# Varying a minibinder against a Halopseudomonas DUF3509 protein

The target was a DUF3509 domain-containing protein from Halopseudomonas: MIRLTAVSQQLLAHQLKSPGSFLTVLQRHTGERIRALLTTERQGDRISLTLRAHGTVNSTSLPAKQAETTLKRRAQRWIEDCANGRLECAA

The starting design was a minibinder of 91 residues: SSPEEEAEREYRAMTPALKAIFEEIRRVFRRFGNKLHKNPRLSAKENRDAIRAFSEIKEKVKKLPPSKFAGELSRELEDIIEDYEERLAAQ

A model of the two together, with the target as the first chain:
């Protein structure tokens, strides 16, 4: 299972408020660290997220009009689902 | 799980010094990180400046009281610095 590091979880809230591309780090339960590029972009009422790792690119859009903690939690879940390969199957 | 939950609680109990460190990280990312995505647009000087800025923050983290979160923060700063160093070496 792959999860955002605790530090990347904290930085995610700030990154959602500041559009751009930021290094984000995920970690397997084995300790292996995975570096990915998270691009956020405000598009009207929505925030576009793109997660780019070597060999894969995933994108989604979330409503921007949400509590900051809700937006962060939804973004985090999406990022982790991408890393674990879940959304590729469900789409 | 417990480690992620403990990290979240540590964030909520953060001292002003630790919160200031997150703001410094965010500021450096805004200055340099927005240019990192798929195109290395930073000059060699800009990459070196980013490395210096993140290294200074890492030194501040080492002066914090020991904690699991401070250790993970230092480790994540190492990943960030290494990413910039790899980009500099590719120039």

The site combined a helical stretch of the target, including V7, Q10, L11 and H14, with strands carrying S21, F22, L23, R33 and R35. Helix 2 of the binder reached across both parts. Helix 4 lay against target V7 and L23 and presented acidic side chains to the two arginines, while helix 1 met target A6, Q10 and K72.

Every structure and binding effect described here was predicted by computation, not measured. Each round made one change to the parent, meaning the best design up to that point.

## Along helices 2 and 4

Our calculations indicated that R30M, in helix 2, favored complex formation. The arginine had only grazed target S18, whereas methionine lightly brushed S18, P19 and F22, and binder R26 gained a contact with target F22. An uncharged, flexible side chain may have suited this partly nonpolar patch better. R30M was carried forward.

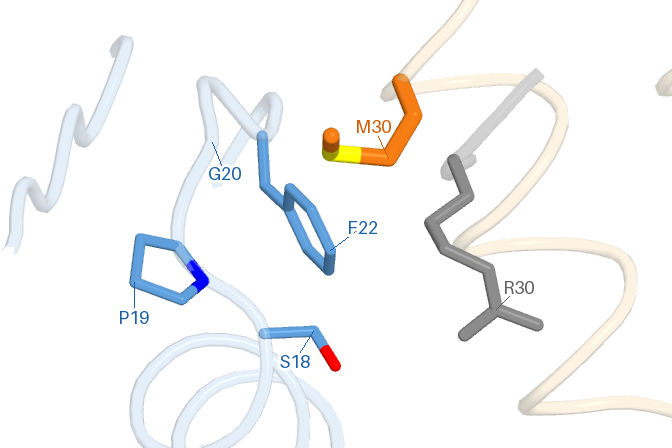
R30M beside target S18, P19, G20 and F22, with the old side chain in gray, the new one in orange and target residues in blue. In every panel, a dashed line is a polar contact in that particular model; the text goes by what most predictions agree on, which may be fewer bonds.

What L18E did, basically, was reduce predicted binding. Neither residue at this helix 2 position kept steady contact with the target, although binder R26 and F69 lost contacts with target F22 and V7, respectively. The charge may have disturbed the binder's own packing. The parent was kept.

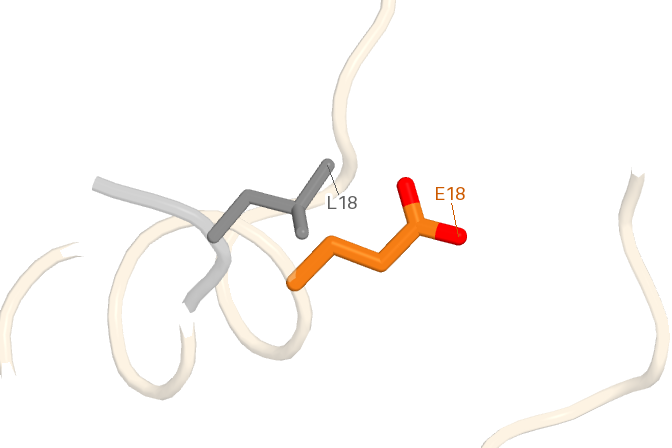
L18E, with no target residue near enough to be drawn.

The E86L variant was predicted to bind the target far worse. Glutamate on helix 4 had formed a salt bridge with target R35, and leucine made no lasting contact. Binder D79 picked up a bridge to the same arginine, but that apparently could not make up for the missing acid.

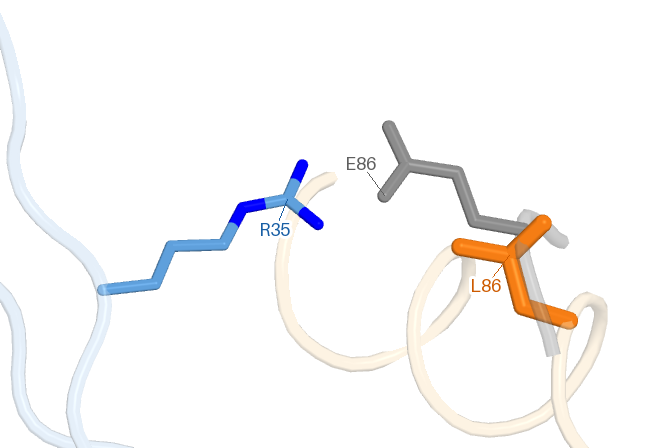
E86L with target R35.

## Helix 2 across the target's helix and strand

With F22H, predicted affinity fell sharply. The binder's phenylalanine had rested against Q10, L11 and H14 of the target helix, and the variant could not be placed reliably on the target. Its contacts were therefore unknown, but a polar imidazole ring was plausibly a poor substitute in a position that covered a leucine.

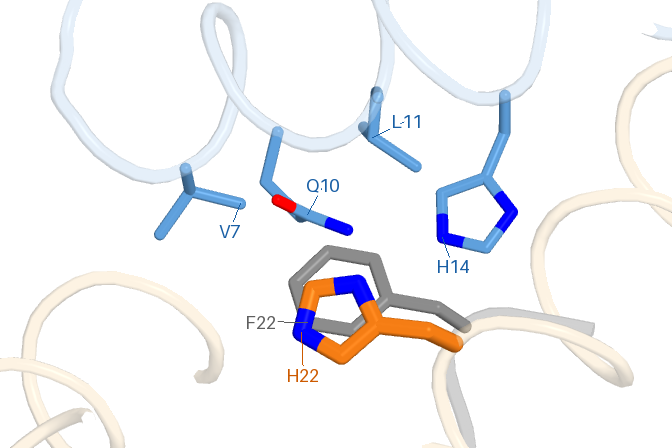
F22H, with the variant laid onto the parent's pose, beside target V7, Q10, L11 and H14.

The calculations indicated that F29N strongly favored complex formation. Phenylalanine had leaned on target F22 and L23. Asparagine kept the F22 contact and formed a hydrogen bond to the backbone of L23, while binder R26 and Y84 came against target L11 and L23, respectively. Exposed backbone on a strand offers partners for an amide, and the smaller residue may also have let its neighbors settle closer. The F29N/R30M design became the parent.

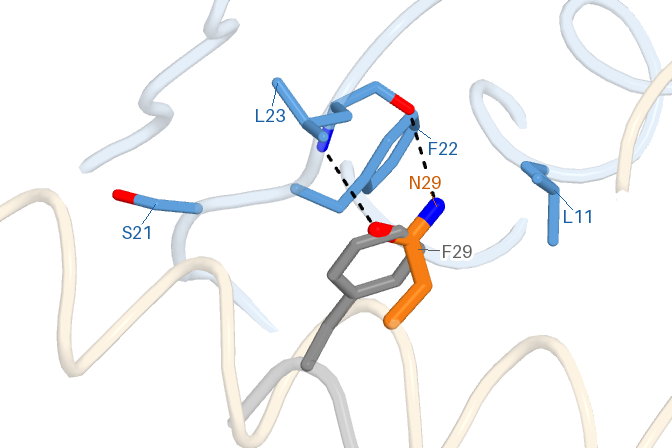
F29N with target L11, S21, F22 and L23.

## Acidic side chains on helices 1 and 4

The computed effect of D83Q, in helix 4, was to reduce binding. Glutamine still lay against target L23 and R35 but lacked the aspartate's salt bridge to R35. Binder N29 also lost its hydrogen bond to target L23, so the cost may have combined lost charge pairing with a shift of helix 2.

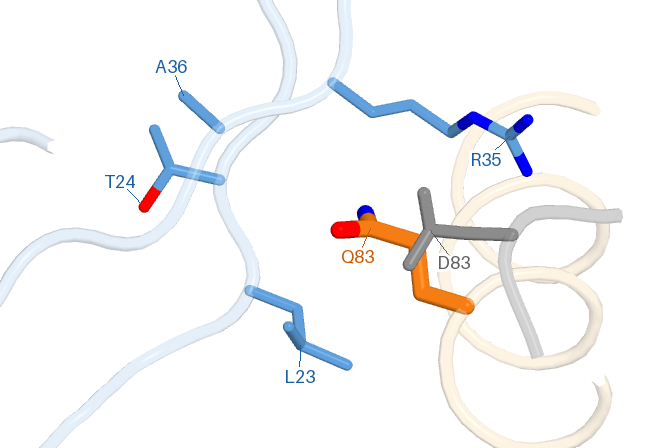
D83Q with target L23, T24, R35 and A36.

The E4A variant was expected to bind about as well as the parent, and it was not adopted. Neither glutamate nor alanine at this helix 1 position held a steady contact in this comparison, which suggested that the charge contributed little despite the basic target residues nearby.

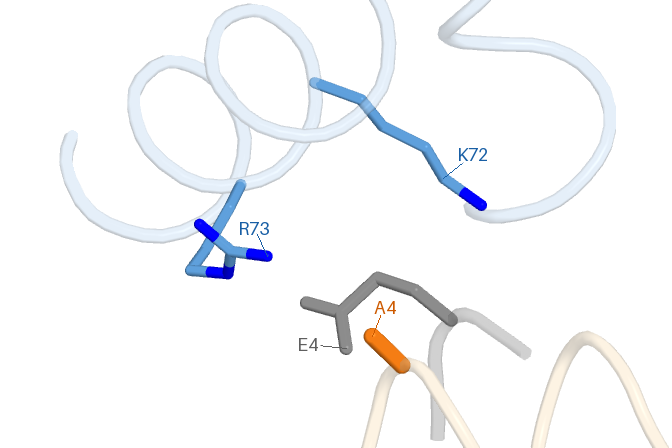
E4A with target K72 and R73.

With E82R, in helix 4, predicted affinity stayed about where it was. Glutamate had touched target R35 and formed a salt bridge with it, whereas arginine put a like charge beside it. The contacts did not explain why this was tolerated. The parent kept E82.

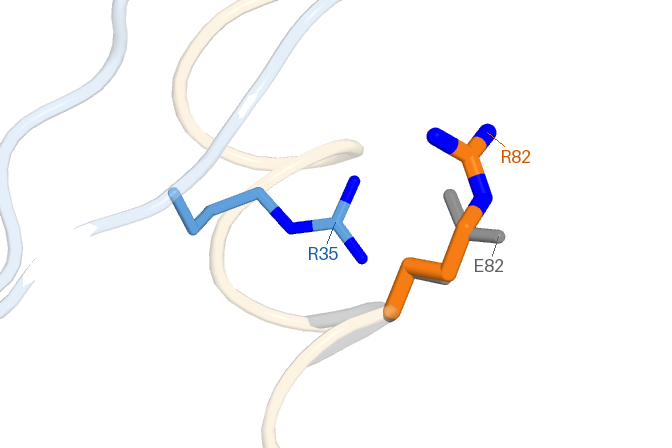
E82R with target R35.

## Around target S21 and Q10

Our calculations indicated that M30R, which restored the starting residue in helix 2, disfavored complex formation. In this parent, methionine sat against target G20. Arginine lay against target H14 and S18 instead, and binder F22, R26 and N29 each lost a packing contact. The result agreed with the first round: methionine was preferred with either residue at binder position 29.

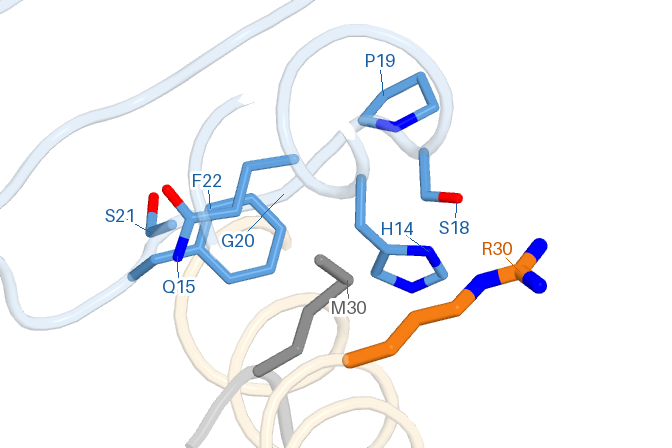
M30R with target H14, Q15 and S18 through F22.

What G33D did in the model was reduce binding greatly. This helix 2 glycine had just skimmed target S21, F22 and L37. Aspartate made hydrogen bonds to S21 and its backbone, but binder N34 lost its bond to that backbone, and binder N29 switched from target L23 to S21. The added side chain seemingly displaced a better arrangement than it created.

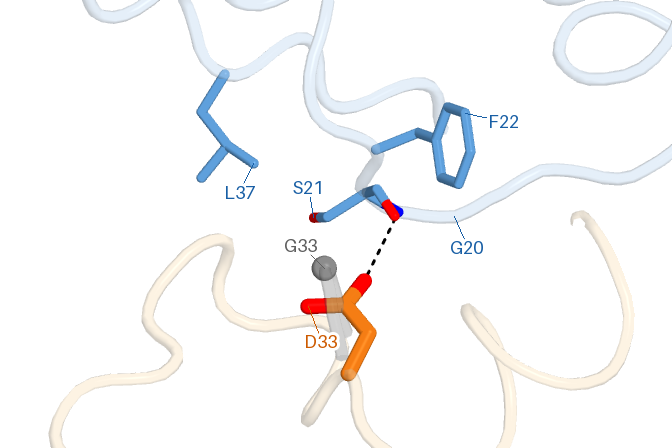
G33D with target G20, S21, F22 and L37.

The Y11L variant was predicted to bind about equally well and was not carried forward. Tyrosine on helix 1 had rested on target Q10, which leucine scarcely reached. The aromatic ring therefore appeared to add little here.

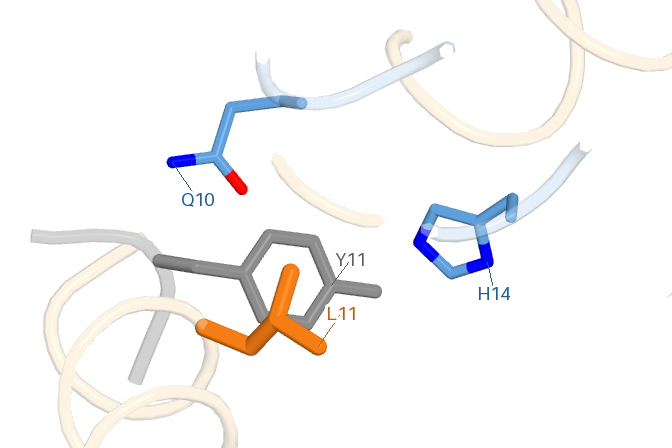
Y11L with target Q10 and H14.

With N34A, in helix 2, affinity was expected to decrease. Asparagine had made a hydrogen bond to the backbone of target S21, which alanine's methyl group could not replace, leaving only a faint contact. The bond from binder N29 to target L23 disappeared too, suggesting that the two asparagines supported each other along the strand.

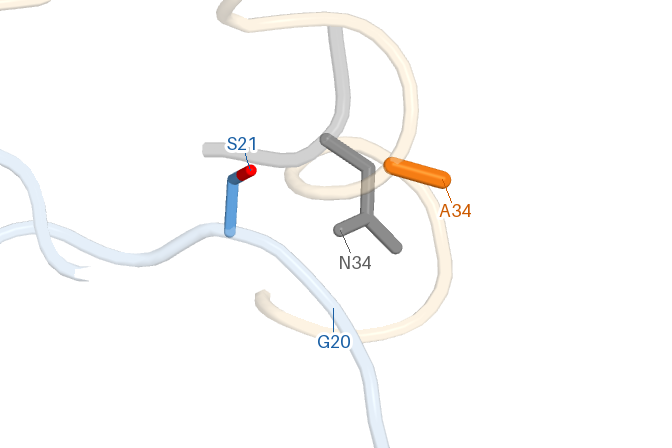
N34A with target G20 and S21.

## Helices 2 and 4 between target V7 and L23

The calculations indicated that E76R strongly disfavored complex formation. This helix 4 glutamate had made hydrogen bonds to target T5 and S8, touched V7 and V25, and paired with R33. With arginine, no dependable binding arrangement emerged. A longer, positive side chain presumably fitted poorly among hydroxyl donors and next to another arginine.

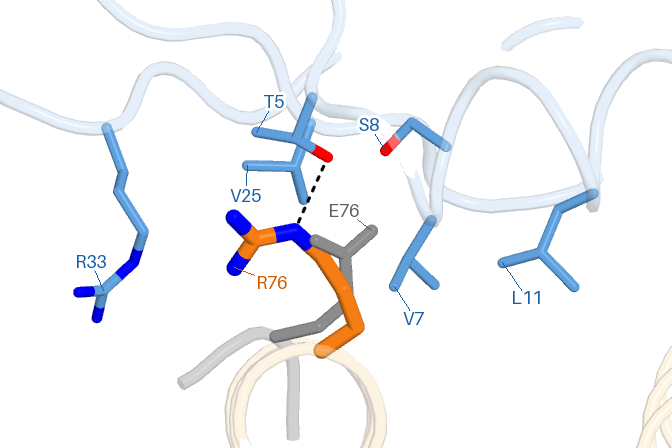
E76R with target T5, V7, S8, L11, V25 and R33.

In essence, L36A reduced predicted binding. Leucine on helix 2 had nestled against target L23 and L37, while alanine only brushed S21. Binder N29 again lost its hydrogen bond to the target backbone. The larger side chain likely supplied hydrophobic contact and helped hold the helix in position.

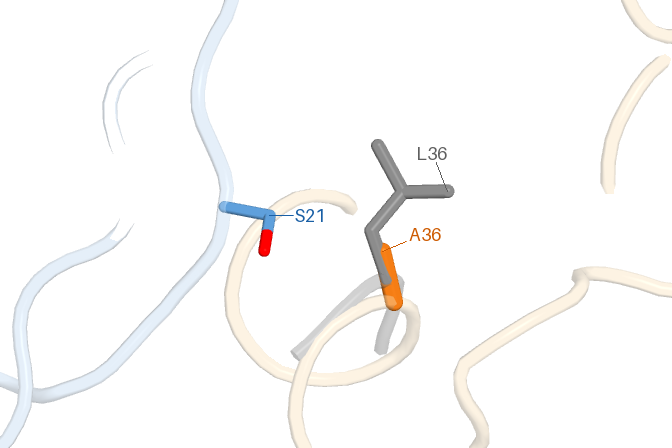
L36A, with the parent laid onto the variant's pose, beside target S21.

The E76S variant was expected to bind far worse. Serine kept contact with target V7 but lost the hydrogen bonds to T5 and S8, the V25 contact and the R33 salt bridge. Taken with E76R, this suggested that avoiding a positive charge was not enough, and that the position needed glutamate's reach, its carboxylate or both.

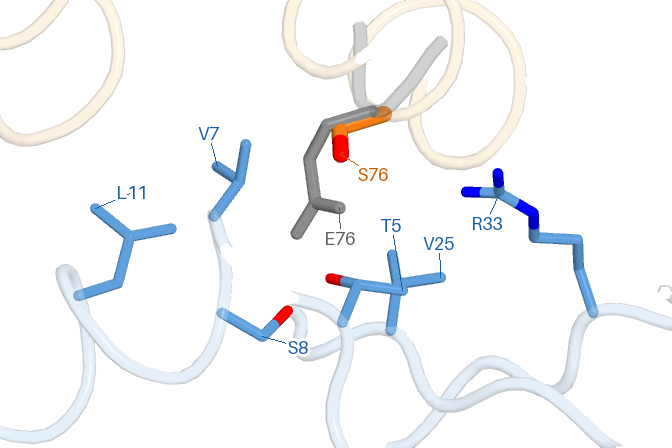
E76S with target T5, V7, S8, L11, V25 and R33.

With L73M, in helix 4, predicted affinity increased. Methionine touched target V7 more lightly than leucine had, while binder F69 gained a contact with target A6. The unbranched side chain may have let the helix settle differently, although the contacts offered no clear explanation. The change joined F29N/R30M in the parent.

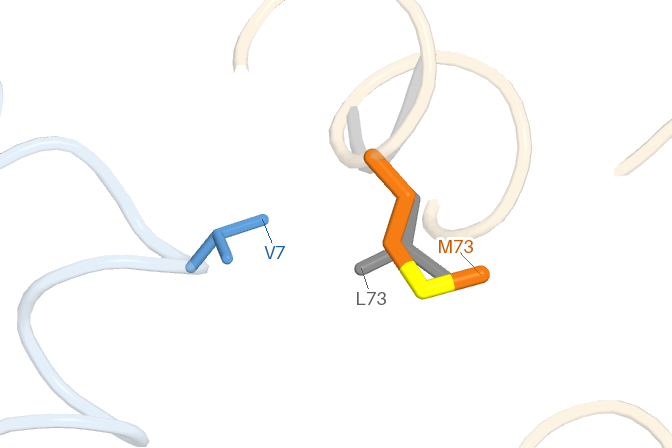
L73M with target V7.

Our calculations indicated that G33Q strongly disfavored complex formation. Glutamine pressed against target S21 and F22, where glycine had made only glancing contact, and binder N29 and N34 lost their hydrogen bonds to the strand. Since a neutral residue broke the same bonds as aspartate, crowding was a likelier cause than charge.

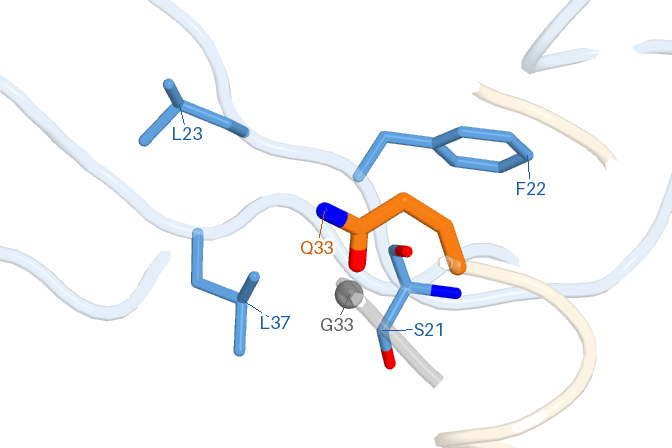
G33Q with target S21, F22, L23 and L37.

What Y84F did, basically, was leave predicted binding as it was. Both rings at this helix 4 position lay against target L23, although binder D83 lost its contact with that leucine. The tyrosine hydroxyl seemed dispensable, and the parent was retained.

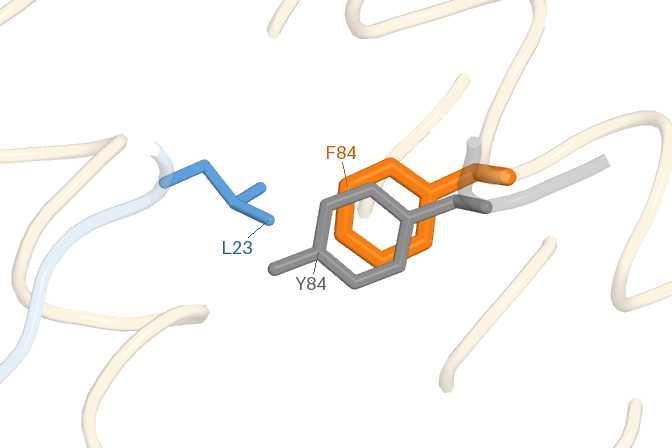
Y84F with target L23.

The F22S variant was predicted to bind the target worse. Serine only grazed target L11, giving up the phenylalanine's packing across Q10, L11 and H14. Both polar replacements thus pointed to a need for hydrophobic surface. The contacts did not explain why histidine, tried in an earlier parent, had cost more.

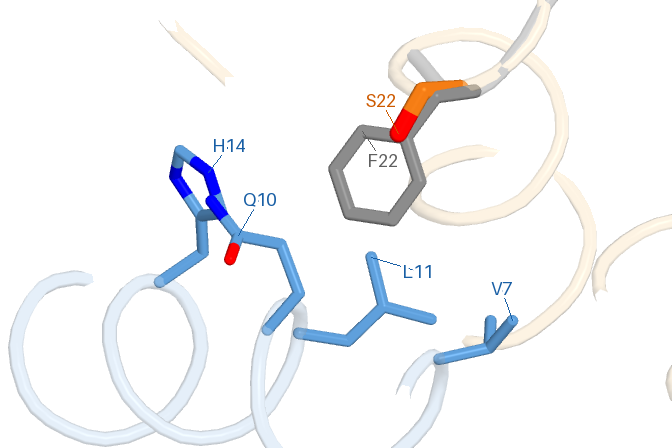
F22S with target V7, Q10, L11 and H14.

## The interface as a whole

The best design overall was F29N/R30M/L73M, predicted to bind far better than the start: SSPEEEAEREYRAMTPALKAIFEEIRRVNMRFGNKLHKNPRLSAKENRDAIRAFSEIKEKVKKLPPSKFAGEMSRELEDIIEDYEERLAAQ

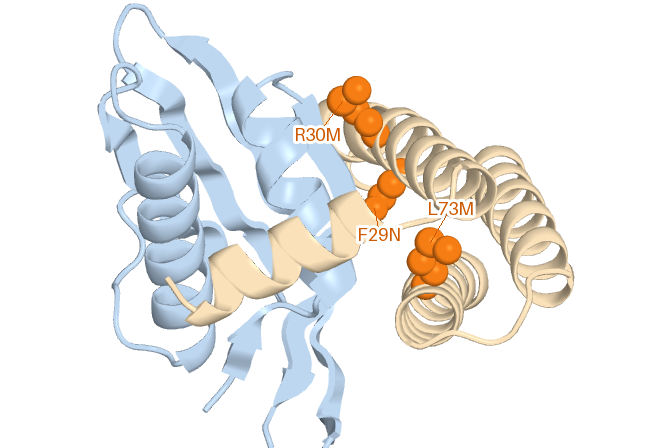
The whole final complex, with the target in pale blue, the binder in pale orange and the side chains that differ from the start as orange spheres.

Along the target strand from S21 to L23, the predictions favored a close approach with hydrogen bonds to the backbone. On the binder, that meant asparagines at 29 and 34 and glycine at 33. Nonpolar side chains were favored around them: phenylalanine at 22 against the target helix, methionine at 30 by the loop and leucine at 36 against the strands. Binder position 18 also preferred leucine to glutamate, despite having no steady contact.

On helix 4, the predictions favored glutamate at 76 for target T5 and S8, acids at 83 and 86 for target R35, and methionine over leucine at 73. Binder positions 4, 11, 82 and 84 each tolerated the one replacement tried, so a visible contact was not always an important one.

The changes to avoid, by these predictions, were added bulk at binder position 33, polar residues at 22, arginine at 30, trimming 34 or 36 to alanine, and loss of the acid at 76, 83 or 86.